# Designing a minibinder for an Oryzomicrobium PilZ domain

A tryptophan in a target loop, flanked by an arginine and a proline, marked the middle of this site on a PilZ domain-containing protein from Oryzomicrobium. A strand surface lay to one side, and a proline-rich loop and a short helix to the other. Nothing was measured in a lab: all structures were predicted, and each outcome was judged from a computed interface score.

Target sequence: MIEHRMHRRFPVRWPVAIVFDHAAERSTYRGLTWDLSLGGAAILSERNLFVPGTVTLLISVPPLYPDHRQPLIEVRAKMAYTVLSNTHDCFRLGIRFEQFKDNGEQRLLDCLQARYEIIA

Starting minibinder: MDLDDLSKLSDEELFELEDREFEEYLAARRAARRSGSGSSSFDDAPFERFYRFQIAFHRELRRRAERRQ

This is the structural model for those sequences.
Amino acid sequence: MIEHRMHRRFPVRWPVAIVFDHAAERSTYRGLTWDLSLGGAAILSERNLFVPGTVTLLISVPPLYPDHRQPLIEVRAKMAYTVLSNTHDCFRLGIRFEQFKDNGEQRLLDCLQARYEIIA
Amino acid sequence: MDLDDLSKLSDEELFELEDREFEEYLAARRAARRSGSGSSSFDDAPFERFYRFQIAFHRELRRRAERRQ
Repeated sequence: MIEHRMHRRFPVRWPVAIVFDHAAERSTYRGLTWDLSLGGAAILSERNLFVPGTVTLLISVPPLYPDHRQPLIEVRAKMAYTVLSNTHDCFRLGIRFEQFKDNGEQRLLDCLQARYEIIA
Repeated sequence: MDLDDLSKLSDEELFELEDREFEEYLAARRAARRSGSGSSSFDDAPFERFYRFQIAFHRELRRRAERRQ
């Protein structure tokens, strides 16, 4: 019997870009994940970036080999919450994934499996 | 560079090291904001150092995962 787990959160520090498509002027914030799962991510930010509506998140997975192309994963997402972290003197943005572009969900799973143990 | 050290660390020690490298990066980013450099670019030295560590860190995690399979 294969045990079906809820999305595990991995404490990865991967580069991301948040593209704010709804603003009158398109803007992008670049940062690092605090954690990441197949269902969402937490991102640290020096500013409160919370906006209603959908944003585009671009996830850049660090390569295992210097010459290899980084997997770029695009997902439409919503900001679910923002909280102030006194420990790091910054905001923690909770982001919930809604729709991966193309096969992005499979590629994210493959990247996590290649770097972390998966308990079947 | 501590690549040899990564292979000798326990799982707990490896993740503690990743936390320290991350905290050092965050501290450097805060210091850059206070100096008024104004750059939020990912081509500065603190990011480059942290990114190279991340590559080595994930390679070590993969090596450990392969040994368990």

The 69-residue binder met the target mainly through helices 2 and 3. Each step mutated the incumbent, the best design so far, and was compared with it.

## The two contact helices

Step 1, F22E+F42Y, reduced predicted binding. Binder F22, in helix 2, had packed against target R13, W34 and L44, while F42, in a loop, had rested on target R30 and G31. The variant could not be placed reliably. A charge beside the target's tryptophan and leucine may have been costly, but neither mutation was tested alone.

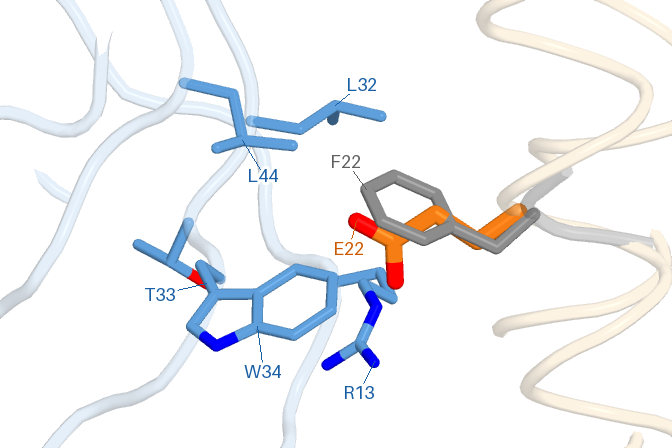
F22E laid onto the earlier pose near target R13, W34 and L44, with the old side chain gray, the new one orange and target residues blue. Dashes in these pictures mark polar contacts in a single prediction; a bond that most other predictions lack is treated as absent in the text.

With F57W+R62I in step 2, the design was predicted to bind worse. In helix 3, F57 had only grazed target Y116, and R62 had lain against target L64 and A114. One side chain grew and the other became branched and uncharged, but without a trustworthy pose the cause remained open.

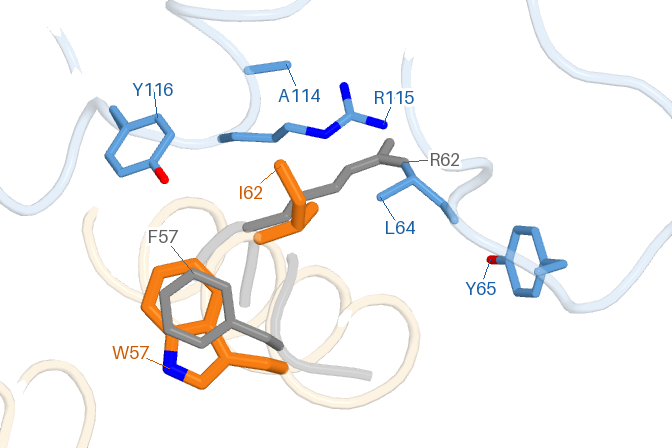
F57W and R62I with target L64, A114 and Y116.

Step 3 made H58F, and computed binding went down. The helix 3 histidine had hydrogen-bonded to target W14 while packing among W14, P62, R115 and Y116. The variant's position on the target was uncertain. Phenylalanine keeps a flat ring but cannot form side-chain hydrogen bonds, suggesting that this spot needed a polar group.

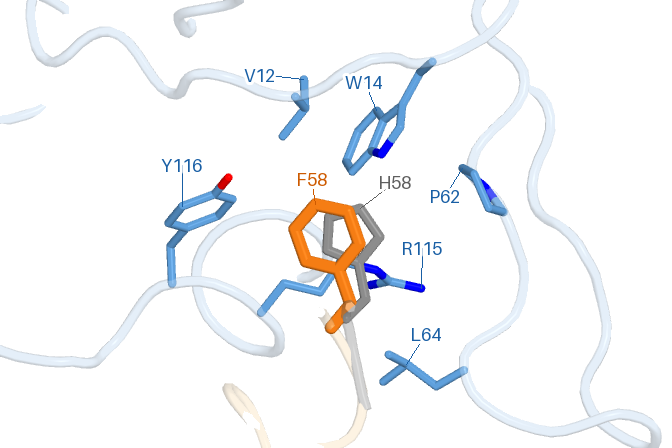
H58F among target W14, P62, R115 and Y116.

A65N, in step 4, made predicted binding much stronger. The alanine, late in helix 3, had no consistent partner. Asparagine packed on target A114 and hydrogen-bonded to the backbone of Q113 and A114. Carbonyls near the end of a helix often lack partners, which probably made the amide a good match. Binder Y51 also gained contact with target P63, and I55 with target L64 and Y65. This design became the incumbent.

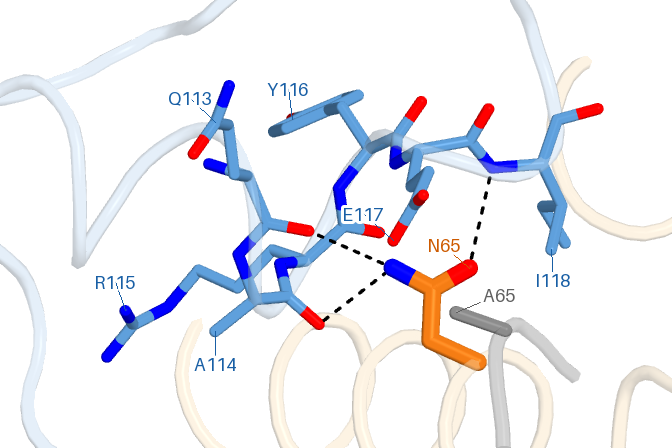
A65N beside target Q113, A114 and R115.

## The acidic patch and the loop faces

Predicted binding was weaker after step 5, R33N. In the incumbent, this helix 2 arginine packed on target E46, formed salt bridges with E46 and D89, and hydrogen-bonded to the D89 backbone. The short, neutral asparagine only brushed E46. Lost reach and lost charge were the likely reasons.

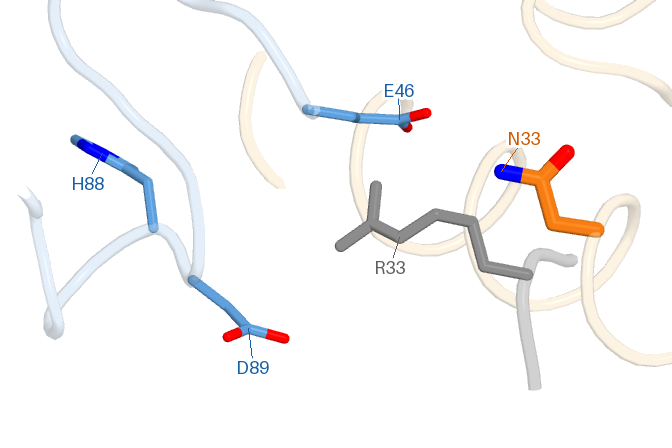
R33N with target E46, H88 and D89.

Step 6, R62F, left predicted binding essentially unchanged, and the incumbent stayed. Phenylalanine covered target L64 and A114 just as arginine had. The arginine had apparently contributed through its nonpolar stem, with little need for its charge.

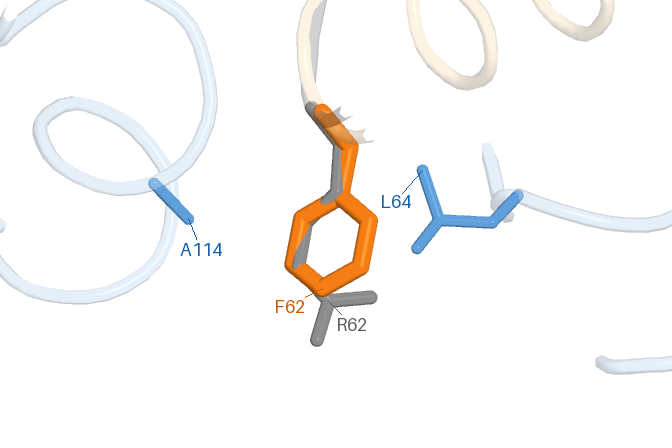
R62F against target L64 and A114.

The S41M+R64Y variant of step 7 was far inferior by the score. Neither the loop serine nor the helix 3 arginine had held a steady contact. Methionine made only glancing contact with target L32, L44 and E46, and tyrosine found no lasting partner. Elsewhere, binder E23 lost its hydrogen bond to target H88, R33 its packing on target E46, and N65 its bond to the target Q113 backbone. The added bulk seemed to unsettle both helices, though which mutation did so was unclear.

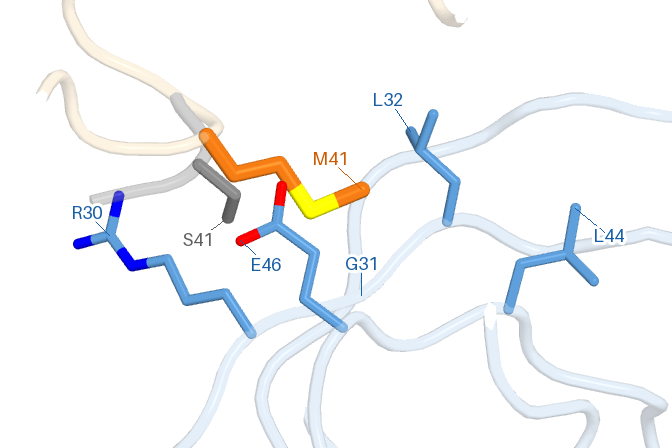
S41M near target L32, L44 and E46.

In step 8, F22W+R29I sharply reduced predicted binding. Binder F22 had sat against target R13, L32, W34 and L44, and R29 had formed a salt bridge with target E46. No dependable pose emerged. Tryptophan may have crowded its site, and isoleucine could not pair with a carboxylate, so either could have contributed.

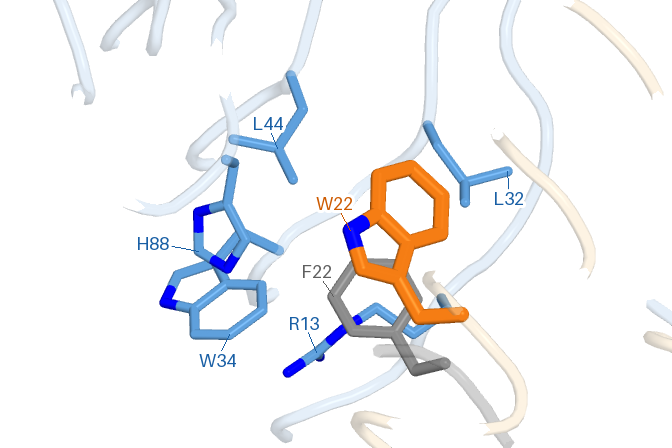
F22W with target R13, L32, W34 and L44.

Y51W made no appreciable difference to computed binding in step 9 and was not kept. The helix 3 tyrosine had packed on target P15, P62 and P63, whose proline rings offer good surfaces for aromatics. Tryptophan retained all three and reached target Q70, while binder F50 gained target L32 and R59 gained target L64. The extra contacts brought no clear benefit.

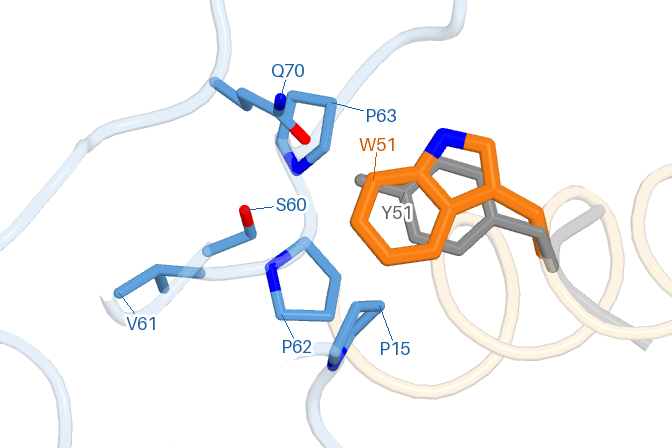
Y51W against target P15, P62, P63 and Q70.

Step 10 combined F15V+Y51F, and computed binding went down. Valine in helix 2 lost the packing that F15 had made on target Y116. Phenylalanine at 51 kept target P62 and P63 and reached Q70, but left P15. Each mutation gave up an aromatic contact, and their costs could not be separated.

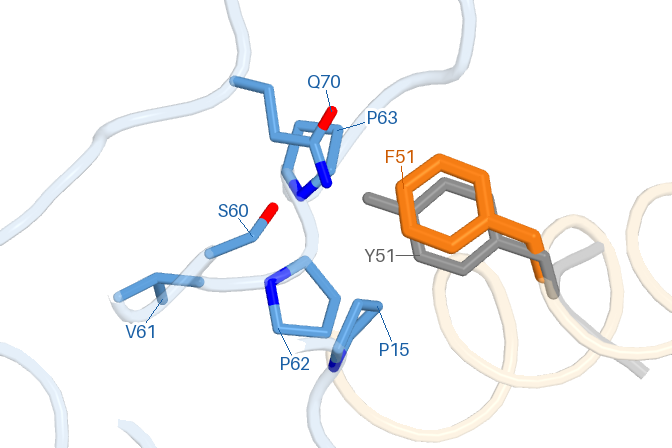
Y51F with target P15, P62, P63 and Q70.

Predicted binding held about level with R29K in step 11, so arginine remained. Lysine kept the positive charge in helix 2 but scarcely reached target E46, where arginine had made a salt bridge. That particular bridge therefore seemed dispensable, at least with a basic residue still nearby.

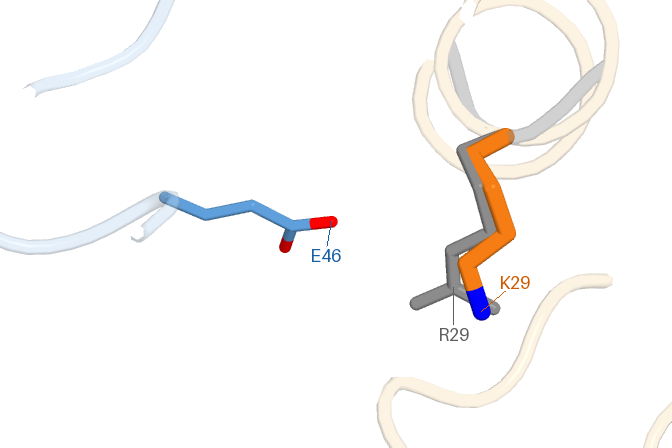
R29K beside target E46.

R33H, in step 12, was predicted to bind worse. Histidine still packed on target E46 but lost both salt bridges and the bond to the D89 backbone. A new hydrogen bond from binder R30 to the target H88 backbone did not compensate. As with asparagine, a shorter and largely neutral side chain appeared unable to bridge the two acids.

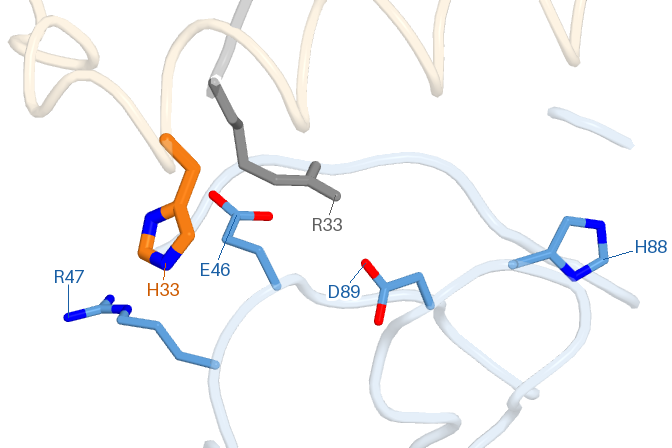
R33H with target E46, H88 and D89.

## The short helix and the strand surface

Step 13, F50L+N65H, made predicted binding much weaker. In helix 3, F50 had packed on target R13, and N65 had bonded to the backbone of target Q113 and A114. The model could not settle on a pose. Histidine may not have reproduced the amide's geometry, but the lost ring at 50 could also have mattered.

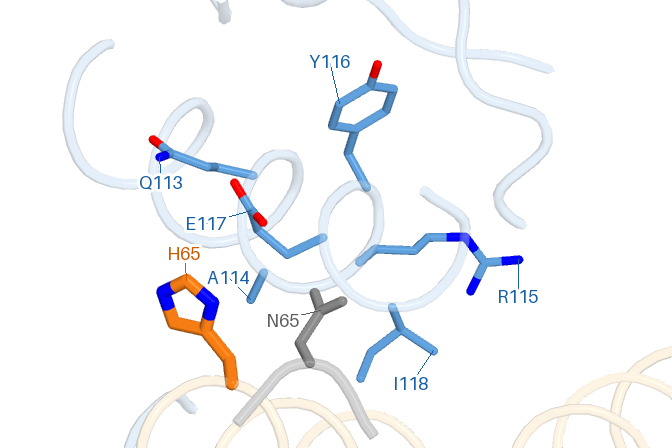
N65H beside target Q113, A114 and R115.

F22T+R62Y improved predicted binding in step 14. Threonine kept contact with target R13 and W34 but gave up L32 and L44, while tyrosine occupied the same L64 and A114 surface as arginine. Binder L26 gained packing on target L44, F50 on target L32, and R59 on target L64. The smaller residue at 22 may have let its neighbours settle closer, although neither mutation could be credited alone. Both passed into the new incumbent.

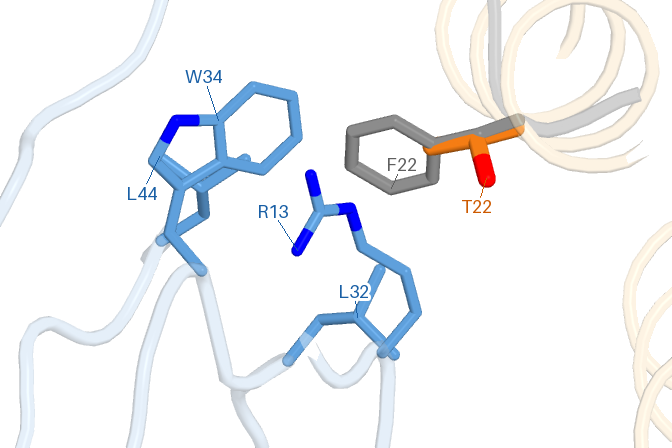
F22T with target R13, L32, W34 and L44.

Step 15, Y25W+S40A, was inferior by the score. Tryptophan in helix 2 packed on target L32 as tyrosine had, and the loop alanine skimmed target E46, where serine had no steady contact. Binder L26 gained target W34, but R33 lost its packing on target E46 and Q54 lost target P62. This suggested a less favorable seating, with no way to assign it to one mutation.

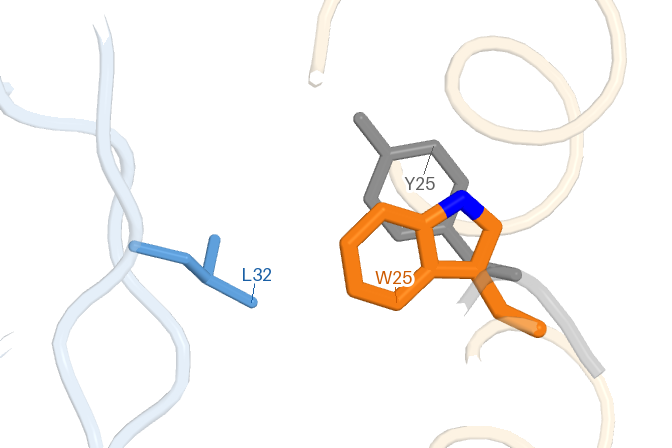
Y25W against target L32.

## Around the target's W14 and W34

With Q54E in step 16, predicted binding was about the same, and glutamine was retained. The helix 3 glutamine had packed on target P62, whereas glutamate lay only loosely near target R13, W14 and P62. The new charge formed no salt bridge with R13.

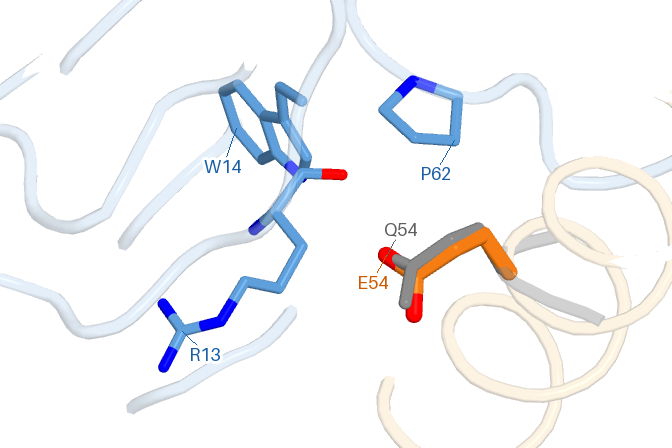
Q54E near target R13, W14 and P62.

Computed binding fell in step 17, L26F. Both side chains packed on target L44 and H88 from helix 2. With phenylalanine, however, binder T22 lost target R13, R33 lost its packing on target E46, and N65 lost its bond to the target Q113 backbone. The larger ring probably shifted the binder enough to loosen distant contacts.

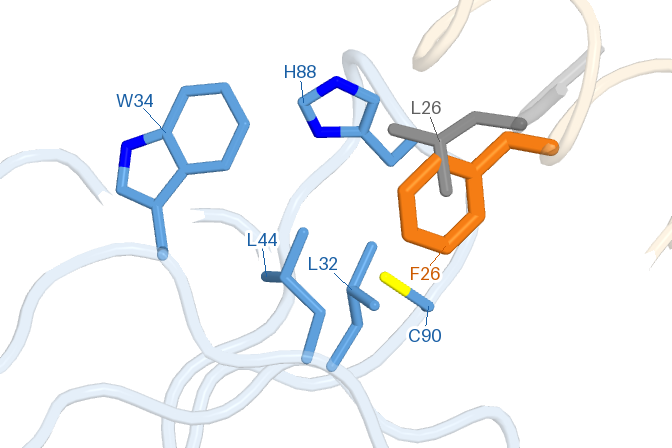
L26F with target W34, L44 and H88.

Step 18, H58Q, was predicted to bind better and became the incumbent. Glutamine gave up histidine's hydrogen bond to target W14 but still packed on W14, P62 and R115, and it formed hydrogen bonds with R115 and Y116. Binder F15 and L61 both gained target I119. These gains apparently outweighed the loss of binder F42's packing on target R30 and the approach of binder R29 to that same positive residue. Together with H58F, this pointed to a need for hydrogen bonding at 58, with a ring being optional.

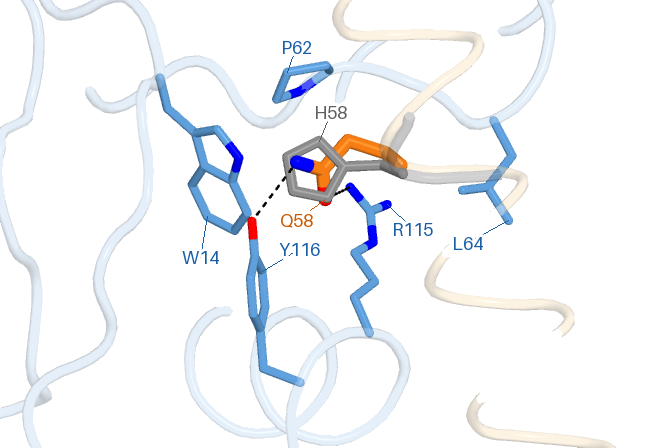
H58Q among target W14, P62, R115 and Y116.

## What the target favors

The best design carried F22T+H58Q+R62Y+A65N. It had a confidently modelled interface and was predicted to bind far better than the start.

Final minibinder: MDLDDLSKLSDEELFELEDRETEEYLAARRAARRSGSGSSSFDDAPFERFYRFQIAFQRELYRRNERRQ

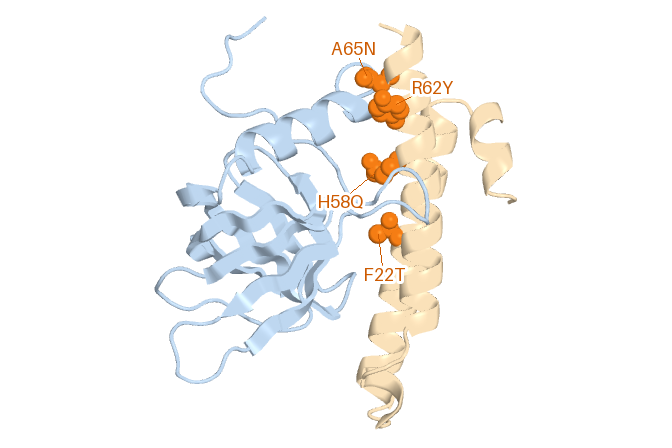
The final complex, with the target pale blue, the binder pale orange and side chains that differ from the start as orange spheres.

The predictions favored precisely placed polar groups at three binder positions, each supported by single mutations. Asparagine at 65 bonded to the backbone of the target's short helix. Glutamine at 58 sat against target W14 and bonded to R115 and Y116. Arginine at 33 supplied the length and charge to span target E46 and D89.

Between these anchors, the models favored well-fitted packing. Binder 51 accepted tyrosine or tryptophan against the target's prolines, and 62 accepted arginine or an aromatic over target L64 and A114. Leucine suited 26, against target L44 and H88. Threonine at 22 and tyrosine at 62 were supported only as a pair, while lysine at 29 and glutamate at 54 were tolerated without gain.

The predictions argued against a purely nonpolar ring at 58, a short neutral residue at 33 and a larger ring at 26. Added bulk at 22, 25 or 41 also accompanied weaker computed binding, though only in paired mutations. A new contact was best judged by whether the anchors on both helices survived it.